The target is a RelE/ParE family toxin (type II toxin-antitoxin system) from a Hyphomicrobiales bacterium: MKVVLHPGVRSDLESILEWLASERPAAIEPLLRHIDEAIARLSAWPGVAPPVEFGSDIRVVALTRHPYRIFYRVARDAIQILHIRHTSRAPWEGGR

The starting binder is an antibody Fv: VH: QVQLQESGPGLVKPSETLSLTCTVSGGFGDSTANAYGWIRQPPGKGLEWIGSILHDGISKYNPSLKSRVTISVDTSKNQFSLKMNSMTAADTAVYYCAREDFTGKYLLKPKYDDDRYYWGQGTLVTVSS VL: QSALTQPPSVSGAPGQRVAISCTGSSAKIGVGQYVHWYQQLPRTAPKLLIYGDTNRPSGVPDRFSGSQSGTSASLVITGLQPEDEADYFCQSRDNEETVYVFGTGTKVTVL

Structure prediction before any mutation:
Amino acid sequence: MKVVLHPGVRSDLESILEWLASERPAAIEPLLRHIDEAIARLSAWPGVAPPVEFGSDIRVVALTRHPYRIFYRVARDAIQILHIRHTSRAPWEGGR
Amino acid sequence: QVQLQESGPGLVKPSETLSLTCTVSGGFGDSTANAYGWIRQPPGKGLEWIGSILHDGISKYNPSLKSRVTISVDTSKNQFSLKMNSMTAADTAVYYCAREDFTGKYLLKPKYDDDRYYWGQGTLVTVSS
Amino acid sequence: QSALTQPPSVSGAPGQRVAISCTGSSAKIGVGQYVHWYQQLPRTAPKLLIYGDTNRPSGVPDRFSGSQSGTSASLVITGLQPEDEADYFCQSRDNEETVYVFGTGTKVTVL
Repeated sequence: MKVVLHPGVRSDLESILEWLASERPAAIEPLLRHIDEAIARLSAWPGVAPPVEFGSDIRVVALTRHPYRIFYRVARDAIQILHIRHTSRAPWEGGR
Repeated sequence: QVQLQESGPGLVKPSETLSLTCTVSGGFGDSTANAYGWIRQPPGKGLEWIGSILHDGISKYNPSLKSRVTISVDTSKNQFSLKMNSMTAADTAVYYCAREDFTGKYLLKPKYDDDRYYWGQGTLVTVSS
Repeated sequence: QSALTQPPSVSGAPGQRVAISCTGSSAKIGVGQYVHWYQQLPRTAPKLLIYGDTNRPSGVPDRFSGSQSGTSASLVITGLQPEDEADYFCQSRDNEETVYVFGTGTKVTVL
């Protein structure tokens, strides 16, 4: 299934990468590679992760070995990647 | 180098259950970006996907076969398997095990082979009385 | 149960261009799904030829190319060689069920 990255993903990554460049620069490449793998898995098997909450069209997948989650939606013609967030951040507040 | 090898009986009687095993050389590894599956091809005919399973046991099946098919993984033996109940002559085919790597180019330029699909050699299963 | 439709056969002389179409029974090819292509030589397992509509794996000659437009995908072989005589299958997925769907297959004959 084809993938669309929402503008929020670029903003999220800028913040994550700025922090990692200061605190853990060696983690940057593995993180980006593992995000790519997770998105590729979602492109192949879009319905494997549970909804954020019952009745929501927003789903979440946690990365293996990284404290980040990917928030996404299955549209008719694409997987829409909405956000990439640290697991300690507040839960998704619904909507946009 | 990933290699896949099917093993199991070449002959099955009608109404019996087919059981095939695929051995994955080097094991399943740590990646979650792959699926393991079974595809069959009746002699002189096209390919039919039977089903696939992820590392964590999540599976999908061809809806026309789902009622009689189970795919399972044994990570301690580096194997995954196919069980197909109620075999008929129409199920005579070459059975392939396969691995699909889900690799994409979303954040990084290609540093690895993308969208690999590895096939076993295939094993002929004949359903005959 | 649904299969992607391909012509049963195409043929060409060495050096010619041949094209193989792949069409879904619904708008599934043109709606958010990648098309992959496989080459199957006689009595062998299929081999990945094109993935993600247009990409060639390492070792696949650049005379093989894939494209997708609308509800159809196409595999093109330029500079046809005797060793290209094989069966060719397209493959996609159903958006709604994550079901893998193969094409009906095309035999390429080199004259």

The site centers on the target's helical stretch around Asp36 to Ala44, the loop after it containing Trp45, and the N-terminus. Heavy-chain CDR-H3 lies against the helix, CDR-H2 and light-chain CDR-L3 meet Trp45, and CDR-L1 reaches target Met1 and Lys2. Numbering is sequential along each chain, not a standard antibody scheme.

All structures and binding effects here are computed estimates that only experiments could confirm. Each candidate is compared with the reference, meaning the best design so far.

## Candidate 1

As a result of heavy-chain Y106G with light-chain G32Q and Y34H, predicted affinity drops. No reliable pose emerges, so only the old contacts offer clues. Tyr106 packs against target Val3, Asp36, Ile39 and Ala40, which glycine has no side chain to cover. Gly32 and Tyr34 hold the target's N-terminus, so any of the three could contribute.

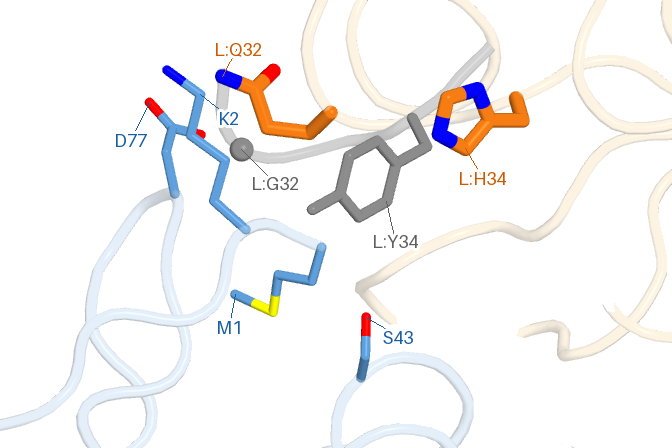
Light-chain G32Q and Y34H near target Met1, Lys2, Ser43 and Asp77, with old side chains gray, new ones orange and target residues blue. Here and below, any dashes link polar atoms that lie close in one sampled model; some don't hold up in repeat predictions, and the text doesn't count them.

## Candidate 2

In the heavy-chain K111Y and Y112L variant, the binder's modelled hold is about the same. Neither CDR-H3 position keeps a steady target contact before or after, which probably explains the tolerance. The starting design remains the reference.

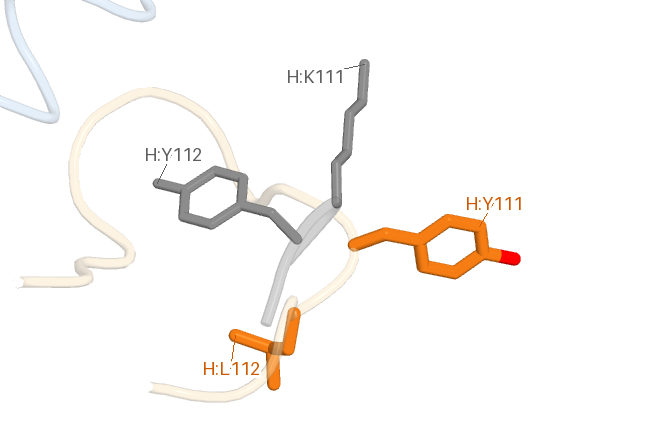
Heavy-chain K111Y and Y112L, with the old binder overlaid on the new pose and no target residue close enough to draw.

## Candidate 3

Heavy-chain D30A and S52V with light-chain G32V sharply decrease predicted affinity. The new pose is uncertain. Alanine cannot keep Asp30's salt bridge to target Arg65. Branched valines might also crowd two spots, where Ser52 meets target Trp45 and where Gly32 hydrogen-bonds backbone to backbone with target Lys2.

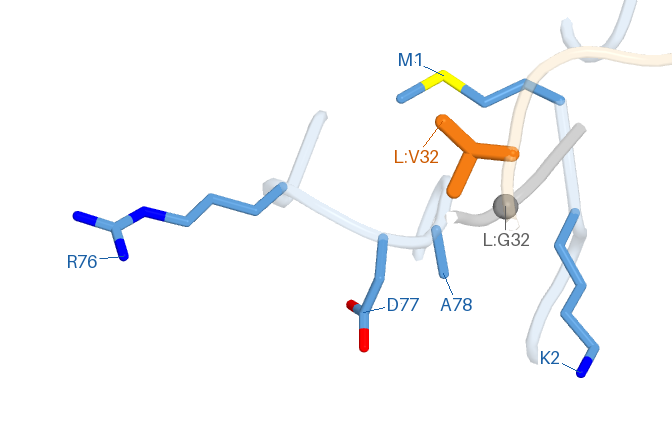
Light-chain G32V near target Met1, Lys2, Arg76, Asp77 and Ala78.

## Candidate 4

With heavy-chain D30S and K60S plus light-chain R93H, computed affinity falls. In the reference, Asp30 pairs with target Arg65, Lys60 lies against Trp45 and Arg93 against Ala44. The replacements give up charge and reach, a plausible cost, though there is no dependable pose to check.

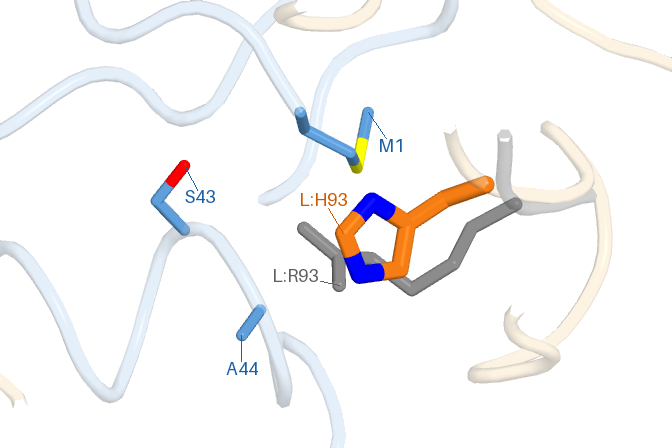
Light-chain R93H near target Met1, Ser43 and Ala44.

## Candidate 5

In the heavy-chain L54F and Y112F variant, the predicted hold is weaker. The complex cannot be modelled with confidence. Tyr112 has no stable target contact and was replaced harmlessly in candidate 2, so suspicion falls on position 54. Leucine there fits against target Arg41 and Trp45, where a rigid ring may be too bulky.

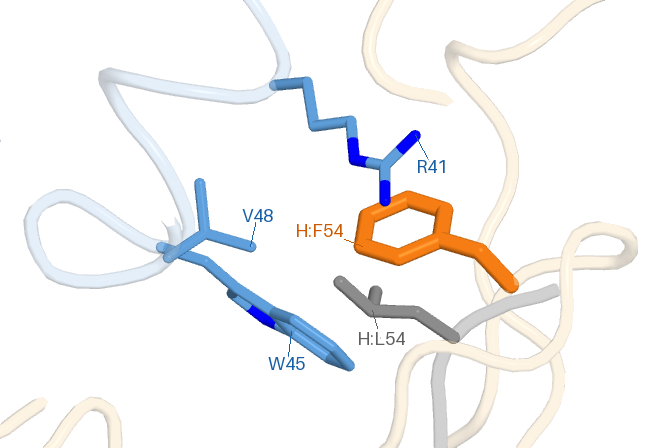
Heavy-chain L54F near target Arg41, Trp45 and Val48.

## Candidate 6

Heavy-chain K60F and light-chain Y100R together increase predicted affinity. Lys60 touches only target Trp45, whereas Phe60 also covers Gly47 and Val48, a largely nonpolar patch that should suit an aromatic ring. Tyr100 hydrogen-bonds to target Trp45, while Arg100 packs against it and bonds to the Ala44 backbone.

Heavy-chain Trp49 also joins in at Trp45. Heavy-chain Asp30 loses its salt bridge, and Ile58 and Phe102 lose some packing. Better enclosure of the target's tryptophan seems to outweigh that, and both changes enter the reference.

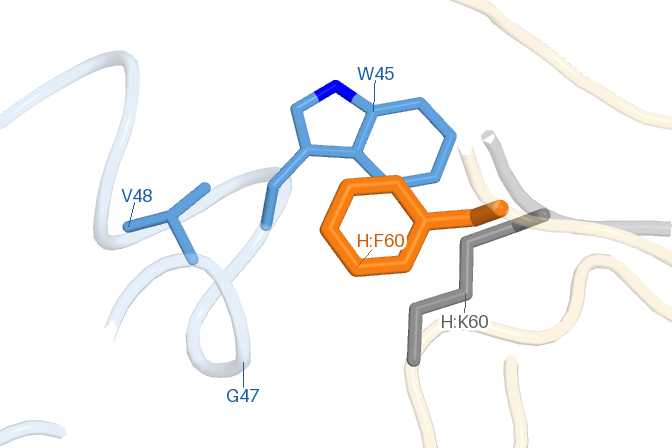
Heavy-chain K60F near target Trp45, Gly47 and Val48.

## Candidate 7

As a result of heavy-chain S31Y and K111I, some predicted affinity is lost. Ser31 only grazes target Glu37, Tyr31 packs against it, and position 111 stays off the interface. Light-chain Asn95 even gains a hydrogen bond to the target's Arg76 backbone. These contacts do not explain the decline.

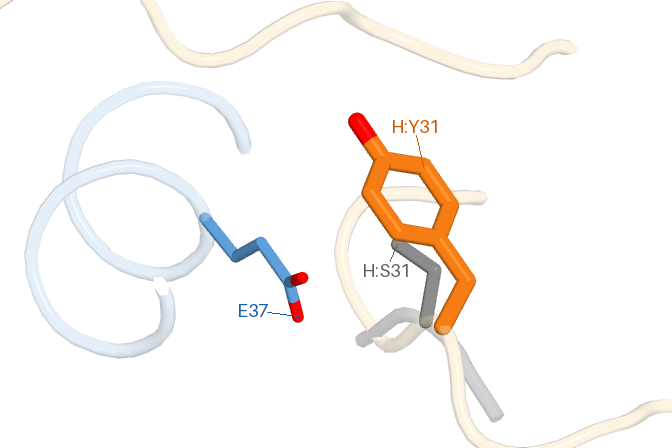
Heavy-chain S31Y beside target Glu37.

## Candidate 8

In the heavy-chain N34I and F102L variant, the modelled hold is stronger. Position 34 has no lasting target contact either way. Phe102 rests on target Ala44, while the smaller Leu102 rests on Ala40.

Elsewhere, heavy-chain Asp30 forms a salt bridge with target Arg65, light-chain Asp53 forms one with Lys2, and light-chain Arg93 bonds to the Ala44 backbone. The Fv may be seating better overall, though neither change can be credited alone. This becomes the reference.

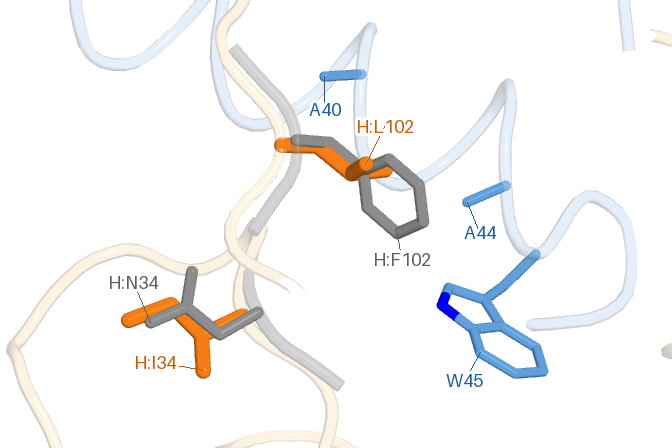
Heavy-chain F102L and N34I near target Ala40, Ala44 and Trp45.

## Candidate 9

Heavy-chain L54Y and F60M greatly decrease computed affinity. No trustworthy pose results. Both positions border target Trp45: methionine gives up the flat ring that also covers Gly47 and Val48, and tyrosine again puts an aromatic at 54, echoing candidate 5.

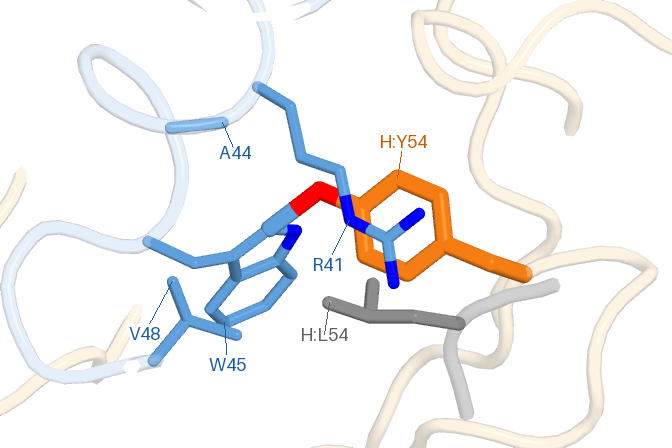
Heavy-chain L54Y near target Arg41, Ala44, Trp45 and Val48.

## Candidate 10

With heavy-chain H55P and light-chain Q33N and T98E, predicted affinity declines. His55 hydrogen-bonds to target Arg41, which proline only brushes. Position 33 stays marginal at target Met1, and Glu98 reaches Trp45 and Gly47 where threonine has no steady contact. Light-chain Arg93, however, lets go of target Ala44. The lost bonds may outweigh the new packing.

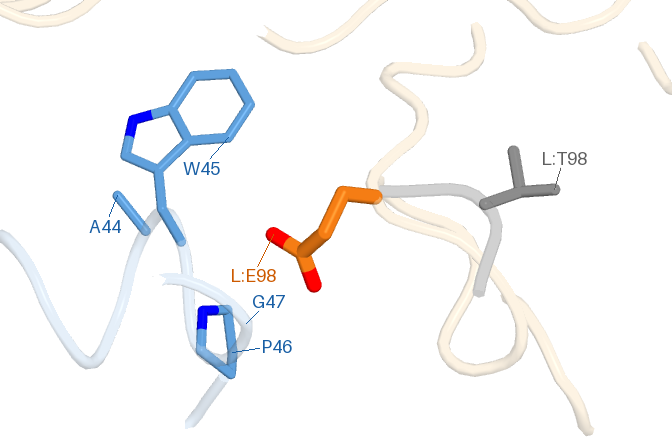
Light-chain T98E near target Ala44, Trp45, Pro46 and Gly47.

## Candidate 11

In the heavy-chain Y106F and L107V variant, the predicted hold is much weaker. The pose is unresolved, despite how conservative the changes look. Leu107 reaches a hydrophobic patch of target Leu13, Leu32 and Ile35, which valine may be too short to fill. Tyr106's hydroxyl could matter too, although its hydrogen bond to target Asp36 comes from the backbone.

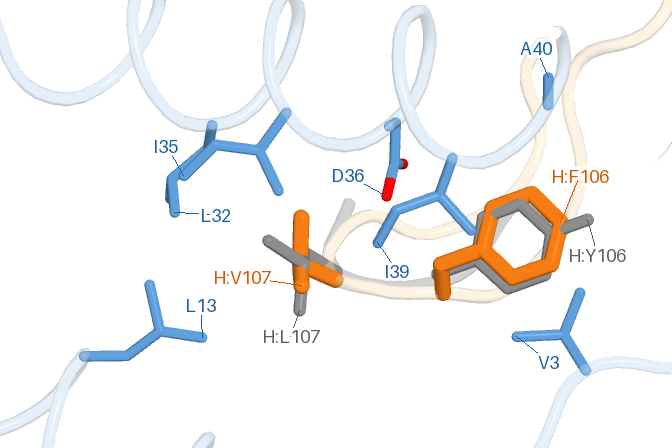
Heavy-chain Y106F and L107V near target Val3, Leu13, Leu32, Ile35, Asp36, Ile39 and Ala40.

## Candidate 12

Heavy-chain S52K and L107M steeply reduce modelled affinity. The binder finds no convincing placement. Lysine brings length and charge to the small serine's spot against target Trp45. Methionine stays hydrophobic, but may match the Leu13, Leu32 and Ile35 patch less well than leucine.

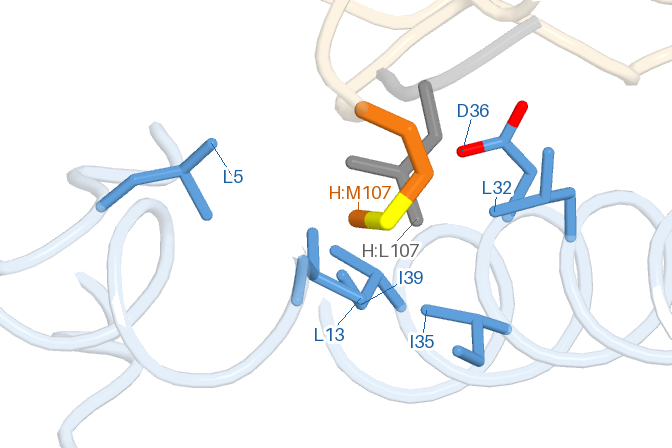
Heavy-chain L107M near target Leu5, Leu13, Leu32, Ile35, Asp36 and Ile39.

## Candidate 13

As a result of heavy-chain S31N and S52Q, a great deal of predicted affinity is lost. Asn31 packs on target Glu37 and Gln52 hydrogen-bonds to Trp45, but heavy-chain Trp49 loses Trp45 and light-chain Arg93 loses Ala44. Glutamine probably disturbs the fit around the tryptophan, consistent with the poor showing of valine and lysine at 52.

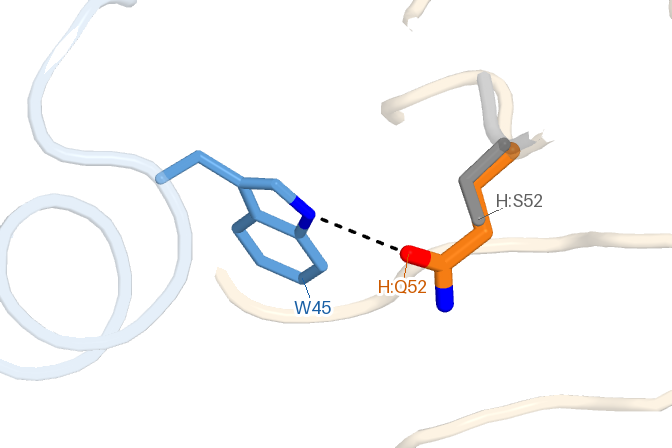
Heavy-chain S52Q beside target Trp45.

## Candidate 14

In the heavy-chain Y106R and L108D variant, the computed hold is far weaker. With no credible pose, the explanation rests on chemistry. Arginine puts charge on Tyr106's mostly nonpolar footprint. Aspartate gives up Leu108's packing on target Leu32 and Arg33, and may repel target Asp36, to which the loop's backbone bonds.

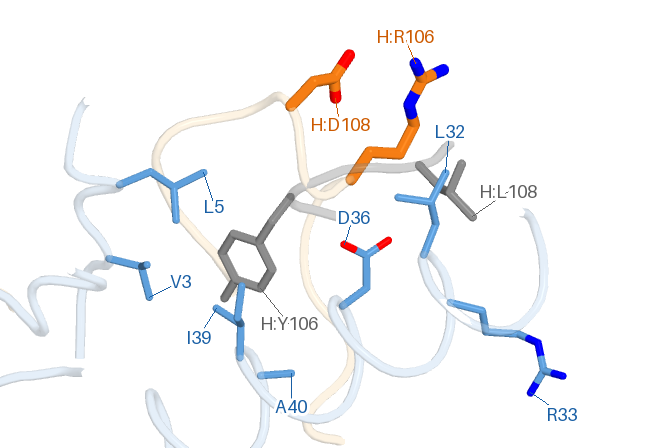
Heavy-chain Y106R and L108D near target Val3, Leu5, Leu32, Arg33, Asp36, Ile39 and Ala40.

## Candidate 15

Heavy-chain S31Q and light-chain Y34T leave predicted affinity essentially unaltered. Gln31 packs on target Glu37, while Thr34 keeps only a trace of tyrosine's contact with Met1 and Lys2. Light-chain Gly32 and Asp53 release Lys2, and heavy-chain Asp30 releases Arg65. Either these contacts are worth little or Gln31 offsets them. The reference stays.

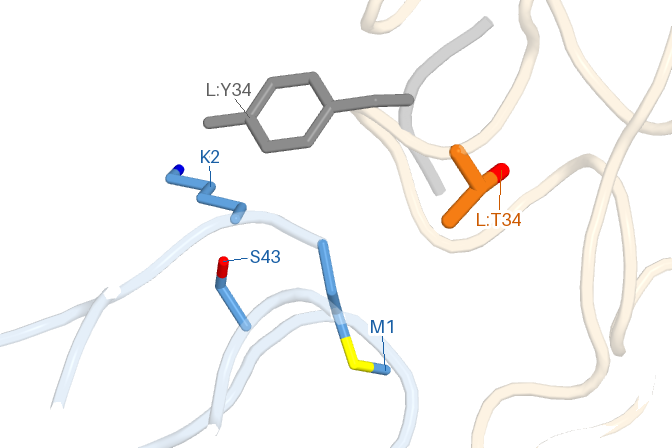
Light-chain Y34T near target Met1, Lys2 and Ser43.

## Candidate 16

With heavy-chain H55P and light-chain R100I, predicted affinity falls sharply. Pro55 loses the bond to target Arg41, and Ile100 keeps neither the Ala44 backbone bond nor the Trp45 packing. Heavy-chain Phe60 also slips off Gly47. New contacts from heavy-chain Ser31, Ile58 and Leu102 apparently cannot compensate.

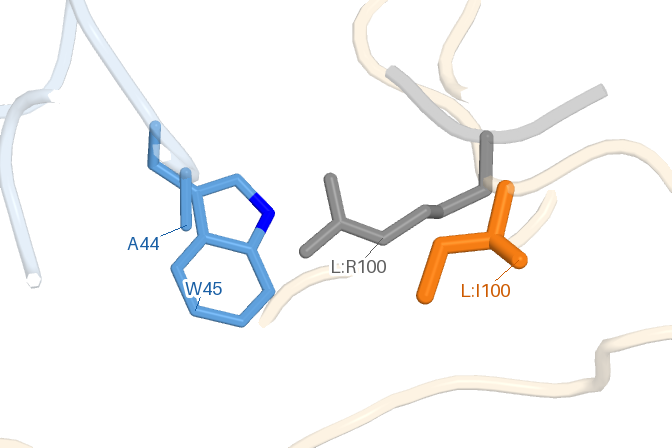
Light-chain R100I near target Ala44 and Trp45.

## Candidate 17

In the variant with heavy-chain L102P and light-chain Q33N and T98E, the modelled hold is stronger. Glu98 packs on target Trp45 and hydrogen-bonds to the Gly47 backbone, both absent with threonine. Asn33 still only skims Met1, and Pro102 has less contact with Ala40 than leucine, though it may stiffen the loop.

Heavy-chain Ser31 now packs on target Glu37, and Ala33 shifts from Glu37 to Ala40. Heavy-chain Phe60 leaves Gly47, and Asp30 trades its salt bridge for a like-charge approach to Glu37. Candidate 10 shares both light-chain changes, suggesting that H55P hurts there, L102P helps here, or both. All three changes are kept.

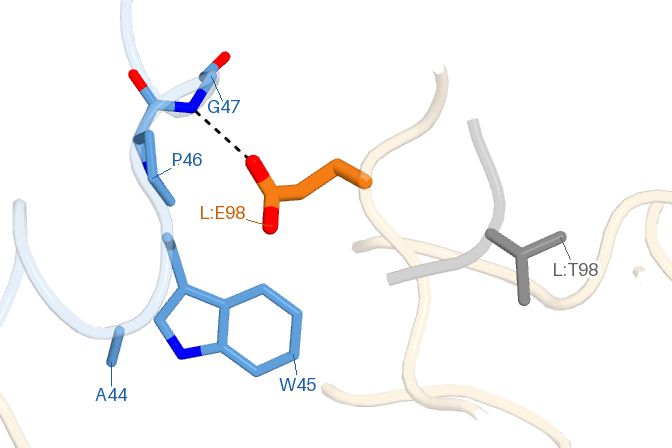
Light-chain T98E near target Ala44, Trp45, Pro46 and Gly47, with the old binder overlaid on the new pose.

## The final design

Candidate 17 is the best overall, with a confidently modelled interface and far better predicted binding than the start. It carries heavy-chain N34I, K60F and F102P, and light-chain Q33N, T98E and Y100R.

Its sequence is: VH: QVQLQESGPGLVKPSETLSLTCTVSGGFGDSTAIAYGWIRQPPGKGLEWIGSILHDGISFYNPSLKSRVTISVDTSKNQFSLKMNSMTAADTAVYYCAREDPTGKYLLKPKYDDDRYYWGQGTLVTVSS VL: QSALTQPPSVSGAPGQRVAISCTGSSAKIGVGNYVHWYQQLPRTAPKLLIYGDTNRPSGVPDRFSGSQSGTSASLVITGLQPEDEADYFCQSRDNEEEVRVFGTGTKVTVL

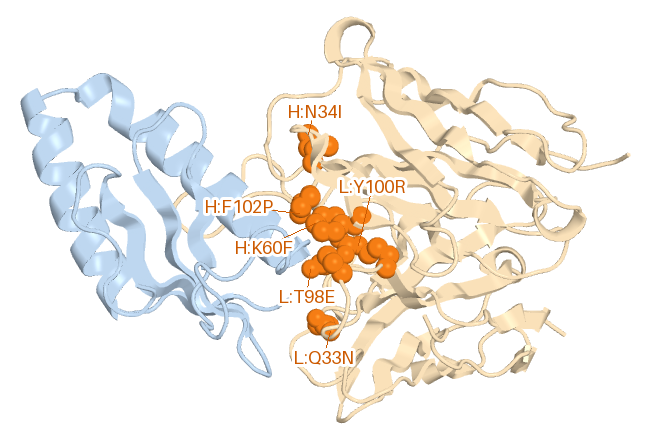
The final complex, target pale blue and binder pale orange, with side chains that differ from the start as orange spheres.

## What this target wants

The predictions favor two anchors, with the caveat that no change is tested alone. One is heavy-chain Tyr106, Leu107 and Leu108, whose side chains cover the target's hydrophobic surface while their backbone bonds to its Asp36. Every candidate that shortens, charges or even mildly alters them fares worse.

The other is a close fit around target Trp45. On the heavy chain, that means a small Ser52, an aliphatic Leu54 and aromatic Trp49 and Phe60. On the light chain, it means long polar residues, Arg100 and Glu98, that pack on the ring and bond to the neighboring backbone. Heavy-chain Asp56 adds a salt bridge to target Arg41.

The predictions argue against larger residues at heavy-chain 52, aromatics at 54 and proline at 55. Heavy-chain 102 does not seem to need its ring, and the outlying salt bridges to target Arg65 and Lys2 appear dispensable.